Engineer: The target is bacterial redox-active disulfide protein 2: MEIRILGPGCPRCHEVEKRTINVLAQLSVAADVQKISDIKKIMEYSIIGTPGLVINGNVKCSGRIPSLEEIKRWIQEAVA

The starting binder is a nanobody, numbered sequentially along its chain: EVQLVESGGGLVQAGGSLRLFCAASGFTFSDYWMAWLRQAPGKRREWVALITSGGTALYADSVKDRFTISRDNAKNTVSLQMNSLKPEDTAIYFCARFSWDRGGLWGQGTQVTVSS

Predicted starting complex, target first:
Amino acid sequence: MEIRILGPGCPRCHEVEKRTINVLAQLSVAADVQKISDIKKIMEYSIIGTPGLVINGNVKCSGRIPSLEEIKRWIQEAVA
Amino acid sequence: EVQLVESGGGLVQAGGSLRLFCAASGFTFSDYWMAWLRQAPGKRREWVALITSGGTALYADSVKDRFTISRDNAKNTVSLQMNSLKPEDTAIYFCARFSWDRGGLWGQGTQVTVSS
Repeated sequence: MEIRILGPGCPRCHEVEKRTINVLAQLSVAADVQKISDIKKIMEYSIIGTPGLVINGNVKCSGRIPSLEEIKRWIQEAVA
Repeated sequence: EVQLVESGGGLVQAGGSLRLFCAASGFTFSDYWMAWLRQAPGKRREWVALITSGGTALYADSVKDRFTISRDNAKNTVSLQMNSLKPEDTAIYFCARFSWDRGGLWGQGTQVTVSS
């Protein structure tokens, strides 16, 4: 499972990363979690707001901090 | 209220040119990065071009060297000059406000149709 967190490394981006890591640990799921801050790479996901959360190349949200329940659902969907 | 209004779309022959405009209102335009995105029938919306608040432009590889994004902070407008148009450029084109720390905004779009 590949997870990408899109943004400039601000507190909001750190919160998305922290929530994602917590859910991965809670579900015992291994994932390659990376933060992407290069604007050209971010724009290749065709988003217009950060933070962004991408799971296996699919943008799950952008421009907001997703809830723990949302992240849990998306990770469970990706492992199914 | 924040608004982005696109204009300048239409029907053009392949190899032709078209200029799109986006009028922005309701926010401090000069502080924001602006973008153009497009959505072709049956496809996901894809980025086309981005211009920073400082005027630096970035382009998707598919339009590089054919399209030019520009902004006029005095008129609160962003524009997209589209040259050497191809049928695959046919799409609804959206003006967008990019945001690093919140949701972006986009308008209702303007249709561009490139005939062969």

Analyst: All structures and effects on binding here are computed predictions, not measurements.

Engineer: R102G+L105D, in the binder's CDR3: good idea or bad idea for binding?

Analyst: Good idea; predicted affinity rises, and this becomes the reference, the design that further mutations build on. Gly102 keeps arginine's backbone hydrogen bond to the target's Thr50, and position 105 still only grazes the target's Ile48. The binder's Asp101 now rests against the target's Arg12 and forms a salt bridge. Removing a nearby positive charge may help that pairing, but neither mutation is isolated.

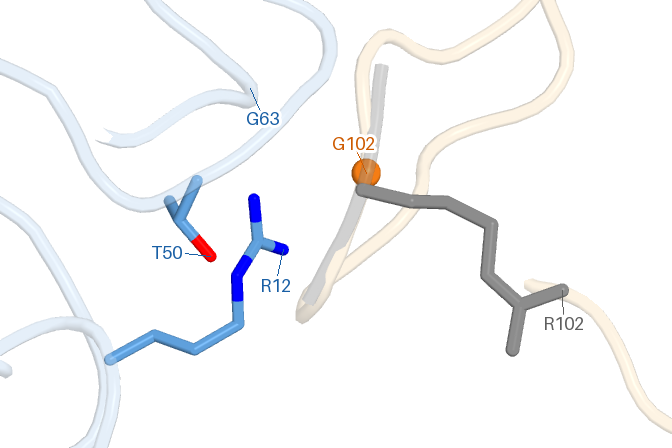
R102G near the target's Arg12, Thr50 and Gly63, with the old side chain gray, the new one orange and target residues blue. Each close-up shows one of several predicted models, with close polar atoms joined by dashes; the description keeps to bonds found in a majority of the models.

Engineer: True or false: with W100N in CDR3, the binder no longer binds as well as the reference.

Analyst: True, it is predicted to bind less well. Tryptophan lies against the target's Pro8, Ile39, Ile42 and Thr50. Asparagine keeps only the backbone hydrogen bond to Thr50, and the binder's Leu50 also loses Ile39. A small polar side chain probably suits this hydrophobic patch poorly.

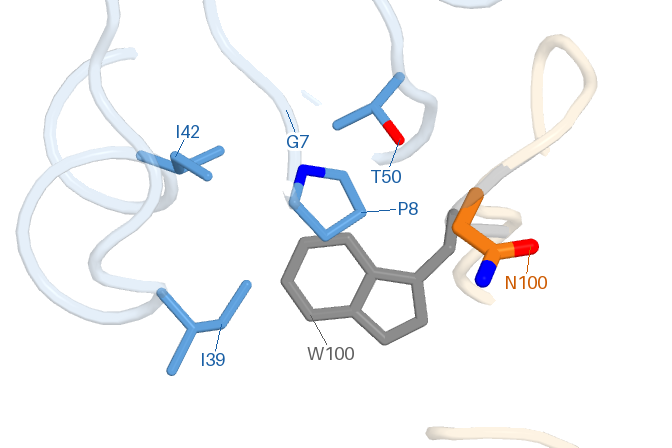
W100N with the target's Gly7, Pro8, Ile39, Ile42 and Thr50.

Engineer: Label S99Y, also in CDR3, as gain, loss or neutral.

Analyst: A predicted loss. Serine and tyrosine both make backbone hydrogen bonds to the target's Ile48 and Thr50, so the contacts don't explain it. The ring adds bulk without finding a new partner.

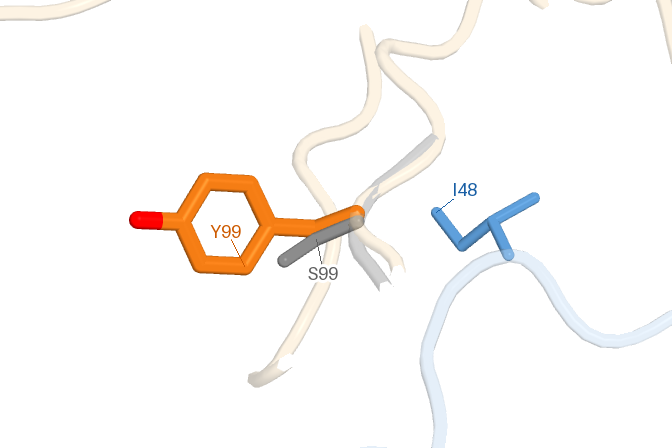
S99Y beside the target's Ile48.

Engineer: L58M+Y59E in CDR2, together with G102L: good idea or bad?

Analyst: Bad idea; predicted binding drops sharply, and no reliable pose emerges. In the reference, Leu58 touches the target's Ile39, Tyr59 brushes Lys40, and Gly102 bonds to Thr50. Any of the three mutations could be responsible.

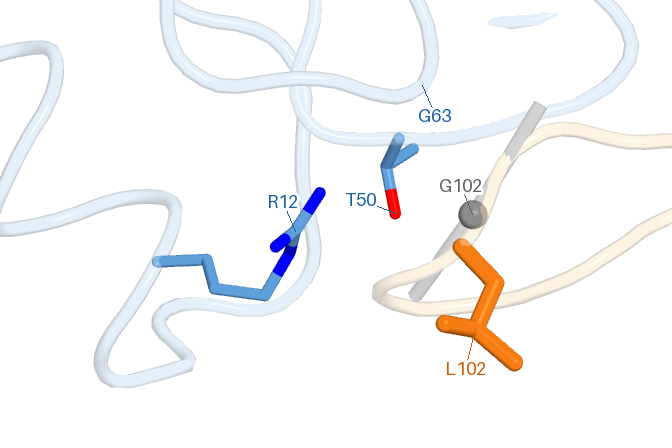
G102L with the target's Arg12, Thr50 and Gly63.

Engineer: True or false: W100V weakens binding.

Analyst: False; it is expected to bind about as well, so the reference keeps Trp100. Valine gives up the target's Ile39 and Ile42 but retains Pro8 and the backbone bond to Thr50, against which the binder's Phe98 now packs. Since asparagine loses Pro8 and fares worse, nonpolar contact there may matter more than size.

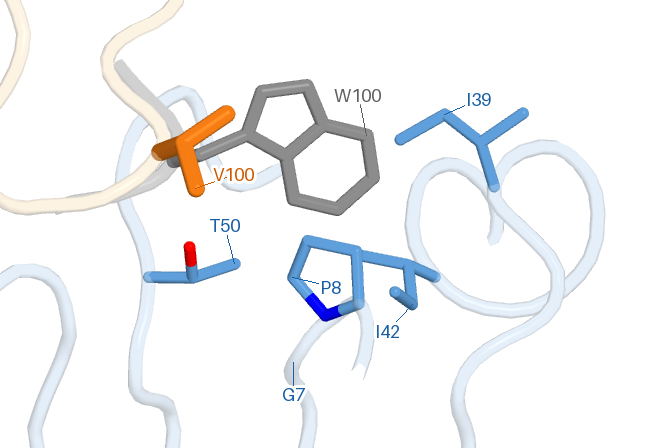
W100V with the target's Gly7, Pro8, Ile39, Ile42 and Thr50.

Engineer: Gain, loss or neutral for D31S+G54R+G103K, one in each CDR?

Analyst: A predicted gain, and all three carry forward. Positions 31 and 54 have no stable target contact before or after. Gly103 only skims the target's Ile48, Gly49 and Gly63, whereas lysine lies against Gly63 and Arg64. Its long chain may add enough packing to offset the like charge of Arg64, though its share of the gain is unknown.

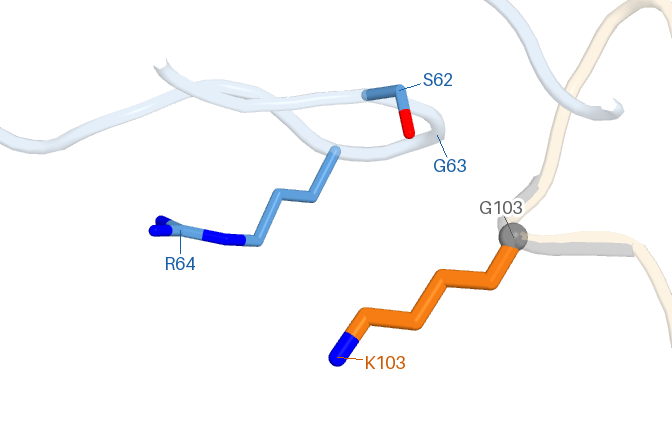
G103K with the target's Ser62, Gly63 and Arg64.

Engineer: Is W33Y, in CDR1, a good idea or a bad one?

Analyst: A good one; modelled affinity rises, and Tyr33 joins the reference. Both rings sit against the target's Ile39. The smaller one may fit more comfortably, but the contacts show no difference.

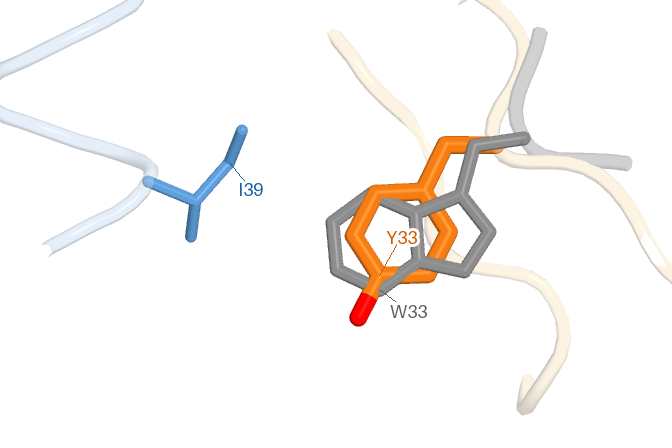
W33Y beside the target's Ile39.

Engineer: True or false: R97Y, at the base of CDR3, binds less well than the reference.

Analyst: True, far less well in the prediction, with no dependable pose. Arg97 hardly reaches the target's Ile48, so lost contact is an unlikely cause. It may instead support the shape of the binder's loop.

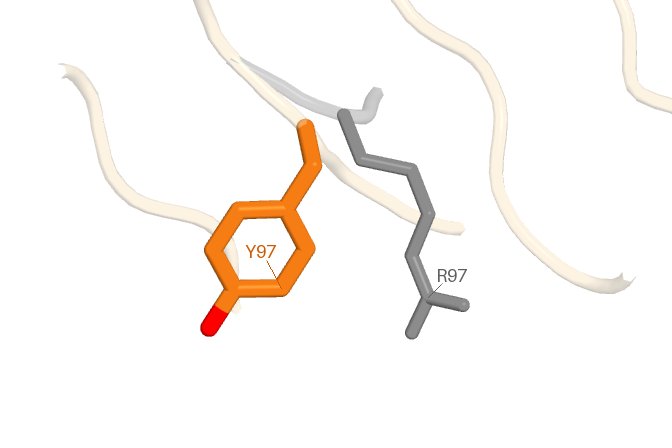
R97Y, with no target residue close enough to be drawn.

Engineer: How would you label L58Y+F98Q+W100Y, across CDR2 and CDR3?

Analyst: A large predicted loss, without a trustworthy pose. In the reference all three positions touch the target's Ile39, and Phe98 also covers Met43 and Ile48. Polar glutamine is a plausible misfit in that hydrophobic centre, but the tyrosines could contribute too.

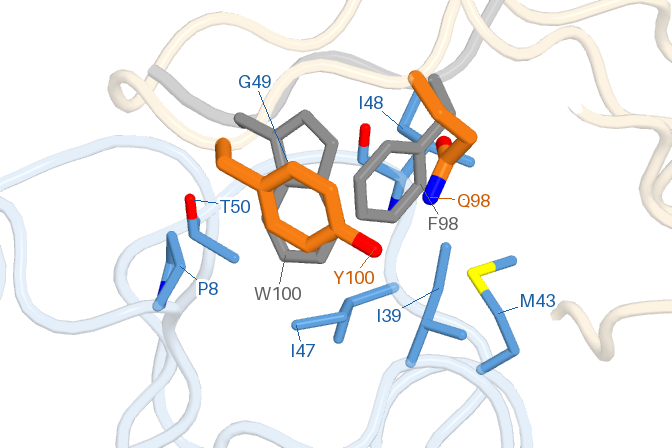
W100Y and F98Q with the target's Pro8, Ile39, Met43 and Ile47 through Thr50.

Engineer: A35M in CDR1, with G102D+G104D: good idea or bad?

Analyst: Bad idea; computed binding falls steeply and the pose shifts. Met35, like alanine, makes only glancing contact. Asp102 trades the backbone bond to the target's Thr50 for packing on Gly63, and Asp104 loses glycine's light touch on Ile48 and Gly49. Framework Trp47 loses its packing on the target's Lys40 and Glu44 and its hydrogen bond to Met43. Replacing the glycines may reshape the loop.

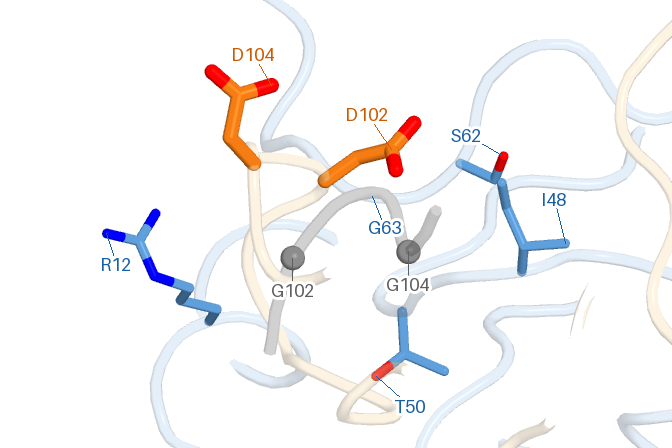
G102D and G104D with the target's Arg12, Ile48, Thr50, Ser62 and Gly63.

Engineer: True or false: Y33M costs the binder affinity.

Analyst: False; predicted binding holds about steady, and Tyr33 stays. Methionine also rests on the target's Ile39, although the binder's Leu58 loses that contact. An aromatic ring seems unnecessary at position 33.

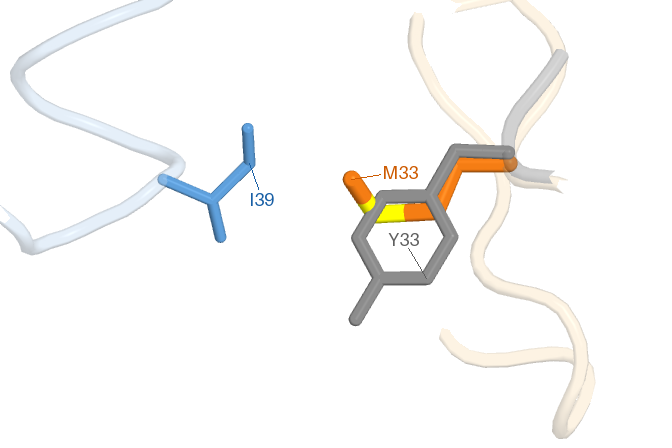
Y33M beside the target's Ile39.

Engineer: Gain, loss or neutral for G104F in CDR3?

Analyst: A large predicted loss; the binder finds no convincing pose. Gly104 only skims the target's Ile48 and Gly49. There may be no room for a ring, or the loop may need backbone angles that favor glycine. Either would fit the earlier Asp104 variant.

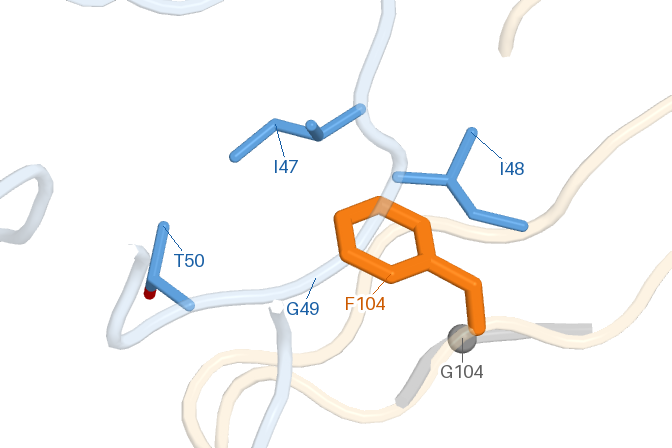
G104F laid onto the reference pose, with the target's Ile47, Ile48, Gly49 and Thr50.

Engineer: What about L50S in CDR2 with R97N+F98A: good idea or bad?

Analyst: Bad idea; expected affinity plunges, with no reliable pose. The binder's Leu50 and Phe98 both cover the target's Ile39 and Met43, so shrinking them probably strips away central hydrophobic packing. Replacing Arg97 may add to the damage.

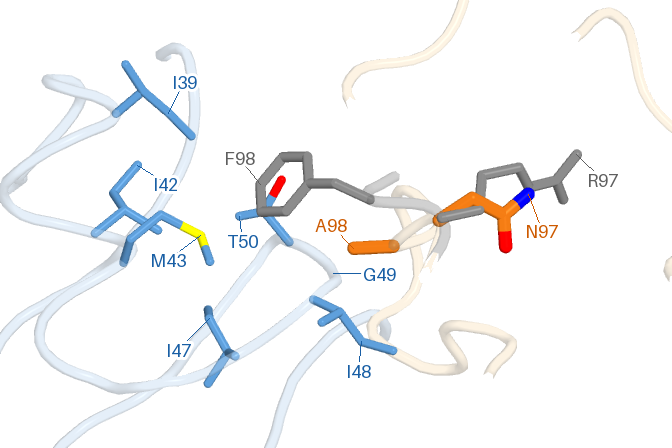
F98A and R97N laid onto the reference pose, with the target's Ile39, Ile42, Met43 and Ile47 through Thr50.

Engineer: True or false: L50I+D101T+G104Q binds less well than the reference.

Analyst: True, predicted binding is much weaker and the pose is uncertain. Threonine cannot make Asp101's salt bridge to the target's Arg12, glutamine replaces the sensitive Gly104, and isoleucine branches differently from the leucine facing the target's Ile39 and Met43. Their effects can't be separated.

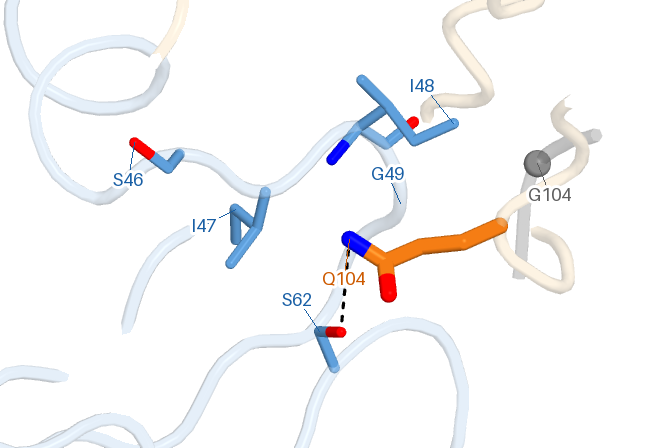
G104Q with the target's Ser46, Ile47, Ile48, Gly49 and Ser62.

Engineer: Label Y33F+D101P as gain, loss or neutral.

Analyst: A large predicted loss. Phe33 has no lasting hold on the target's Ile39, and Pro101 touches Cys10 instead of pairing with Arg12. The binder's Trp100 loses its backbone bond to Thr50, and Lys103 leaves Gly63. Proline may both remove a useful charge and distort the loop, though Y33F could share the blame.

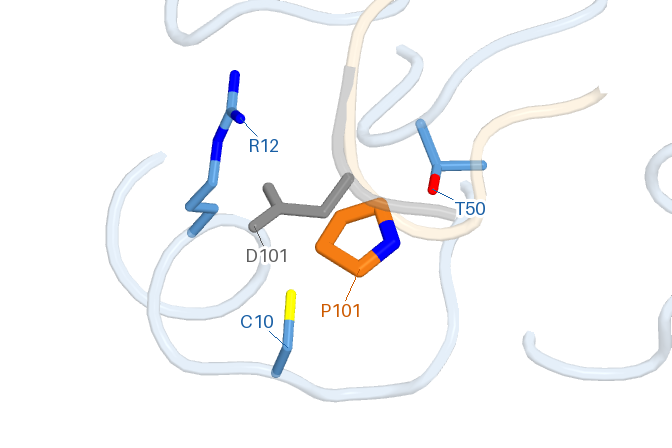
D101P with the target's Cys10, Arg12 and Thr50.

Engineer: Y33P+G102E+D105L: good idea or bad?

Analyst: Bad idea; modelled binding drops. The mutated positions keep their contacts with the target: Pro33 with Ile39, Glu102 with the Thr50 backbone, and Leu105 faintly with Ile48. Elsewhere, the binder's Trp47 loses Lys40, Leu58 loses Ile39, and Trp100 loses its hydrogen bond to Thr50. The cost appears to be indirect.

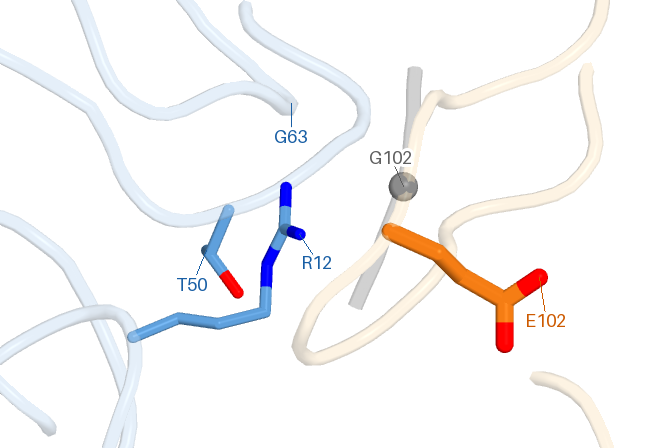
G102E with the target's Arg12, Thr50 and Gly63.

Engineer: True or false: S99Y+D101P weakens binding.

Analyst: True, and greatly so in the prediction. Pro101 touches the target's Cys10 and Arg12 but makes no salt bridge, and Tyr99 lacks serine's backbone bonds to Ile48 and Thr50. S99Y alone kept those bonds in an earlier background, which suggests that proline helps pull the loop out of line.

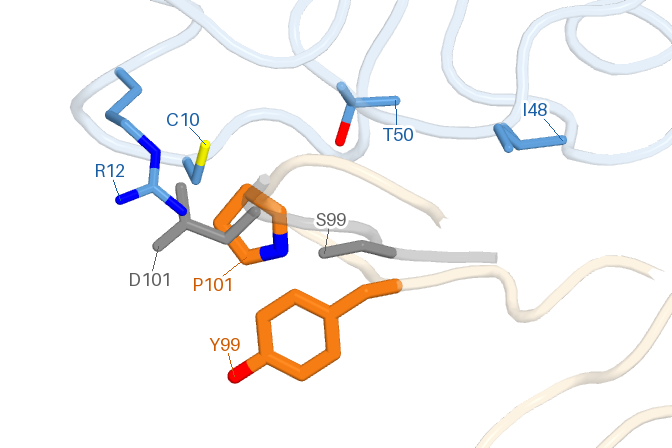
D101P and S99Y with the target's Cys10, Arg12, Ile48 and Thr50.

Engineer: Gain, loss or neutral for Y59T+R97S+D101P?

Analyst: A large predicted loss. Thr59 brushes the target's Lys40 as tyrosine does, Ser97 loses arginine's faint contact with Ile48, and Pro101 again gives up the Arg12 salt bridge. The binder's Ser99 loses both backbone bonds and Phe98 leaves Met43. New contacts from Trp100 apparently don't compensate.

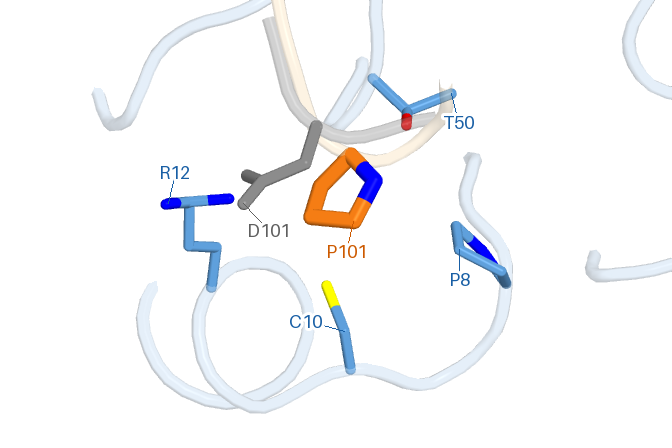
D101P with the target's Pro8, Cys10, Arg12 and Thr50.

Engineer: L50I+F98S+D101N: good idea or bad?

Analyst: Bad idea; predicted affinity falls a long way, and no credible pose remains. Serine removes the ring that covers the target's Ile39, Met43 and Ile48, asparagine removes the charge facing Arg12, and isoleucine alters a neighbouring hydrophobic contact. Each could contribute.

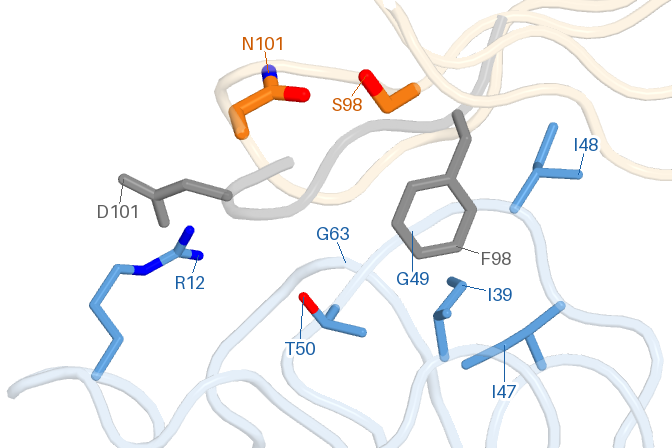
F98S and D101N laid onto the reference pose, with the target's Arg12, Ile39, Ile47 through Thr50, and Gly63.

Engineer: Which design comes out best overall?

Analyst: The reference from round seven, carrying D31S+W33Y+G54R+R102G+G103K+L105D. It has a confidently modelled interface and is predicted to bind far better than the start. Its sequence is: EVQLVESGGGLVQAGGSLRLFCAASGFTFSSYYMAWLRQAPGKRREWVALITSRGTALYADSVKDRFTISRDNAKNTVSLQMNSLKPEDTAIYFCARFSWDGKGDWGQGTQVTVSS

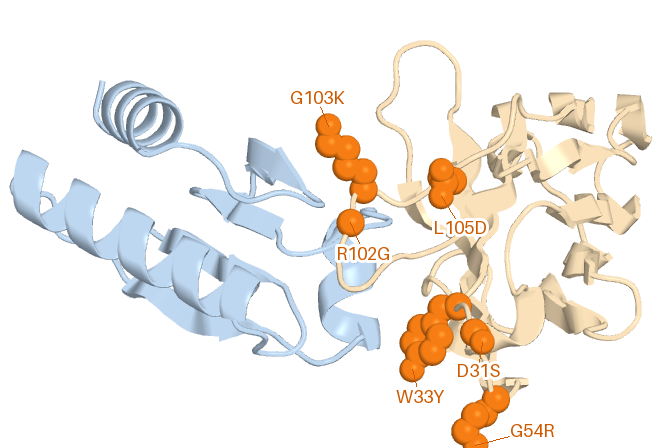
The whole final complex, with the target pale blue, the binder pale orange and side chains that differ from the start as orange spheres.

Engineer: What does this target want from a binder?

Analyst: The predictions favor hydrophobic cover over the target's Ile39, Met43 and Ile48. The binder's Leu50, Leu58 and Phe98 supply it, along with framework Leu37, Trp47 and Trp106, which are never varied. At binder position 33, tyrosine or methionine does best, and position 100 favors a nonpolar side chain that reaches the target's Pro8.

They also favor a CDR3 whose backbone bonds to the target's Ile48 and Thr50, with Ser99, Gly102 and Gly104 kept small. Asp101 pairs with the target's Arg12, and Lys103 packs by its Gly63 and Arg64.

The clearest things to avoid are aromatic rings at binder positions 97, 99 and 104, and asparagine at 100, each unfavorable on its own. Replacing Phe98, Asp101 or Gly102 also fares poorly in the predictions, though that evidence comes only from combined mutations.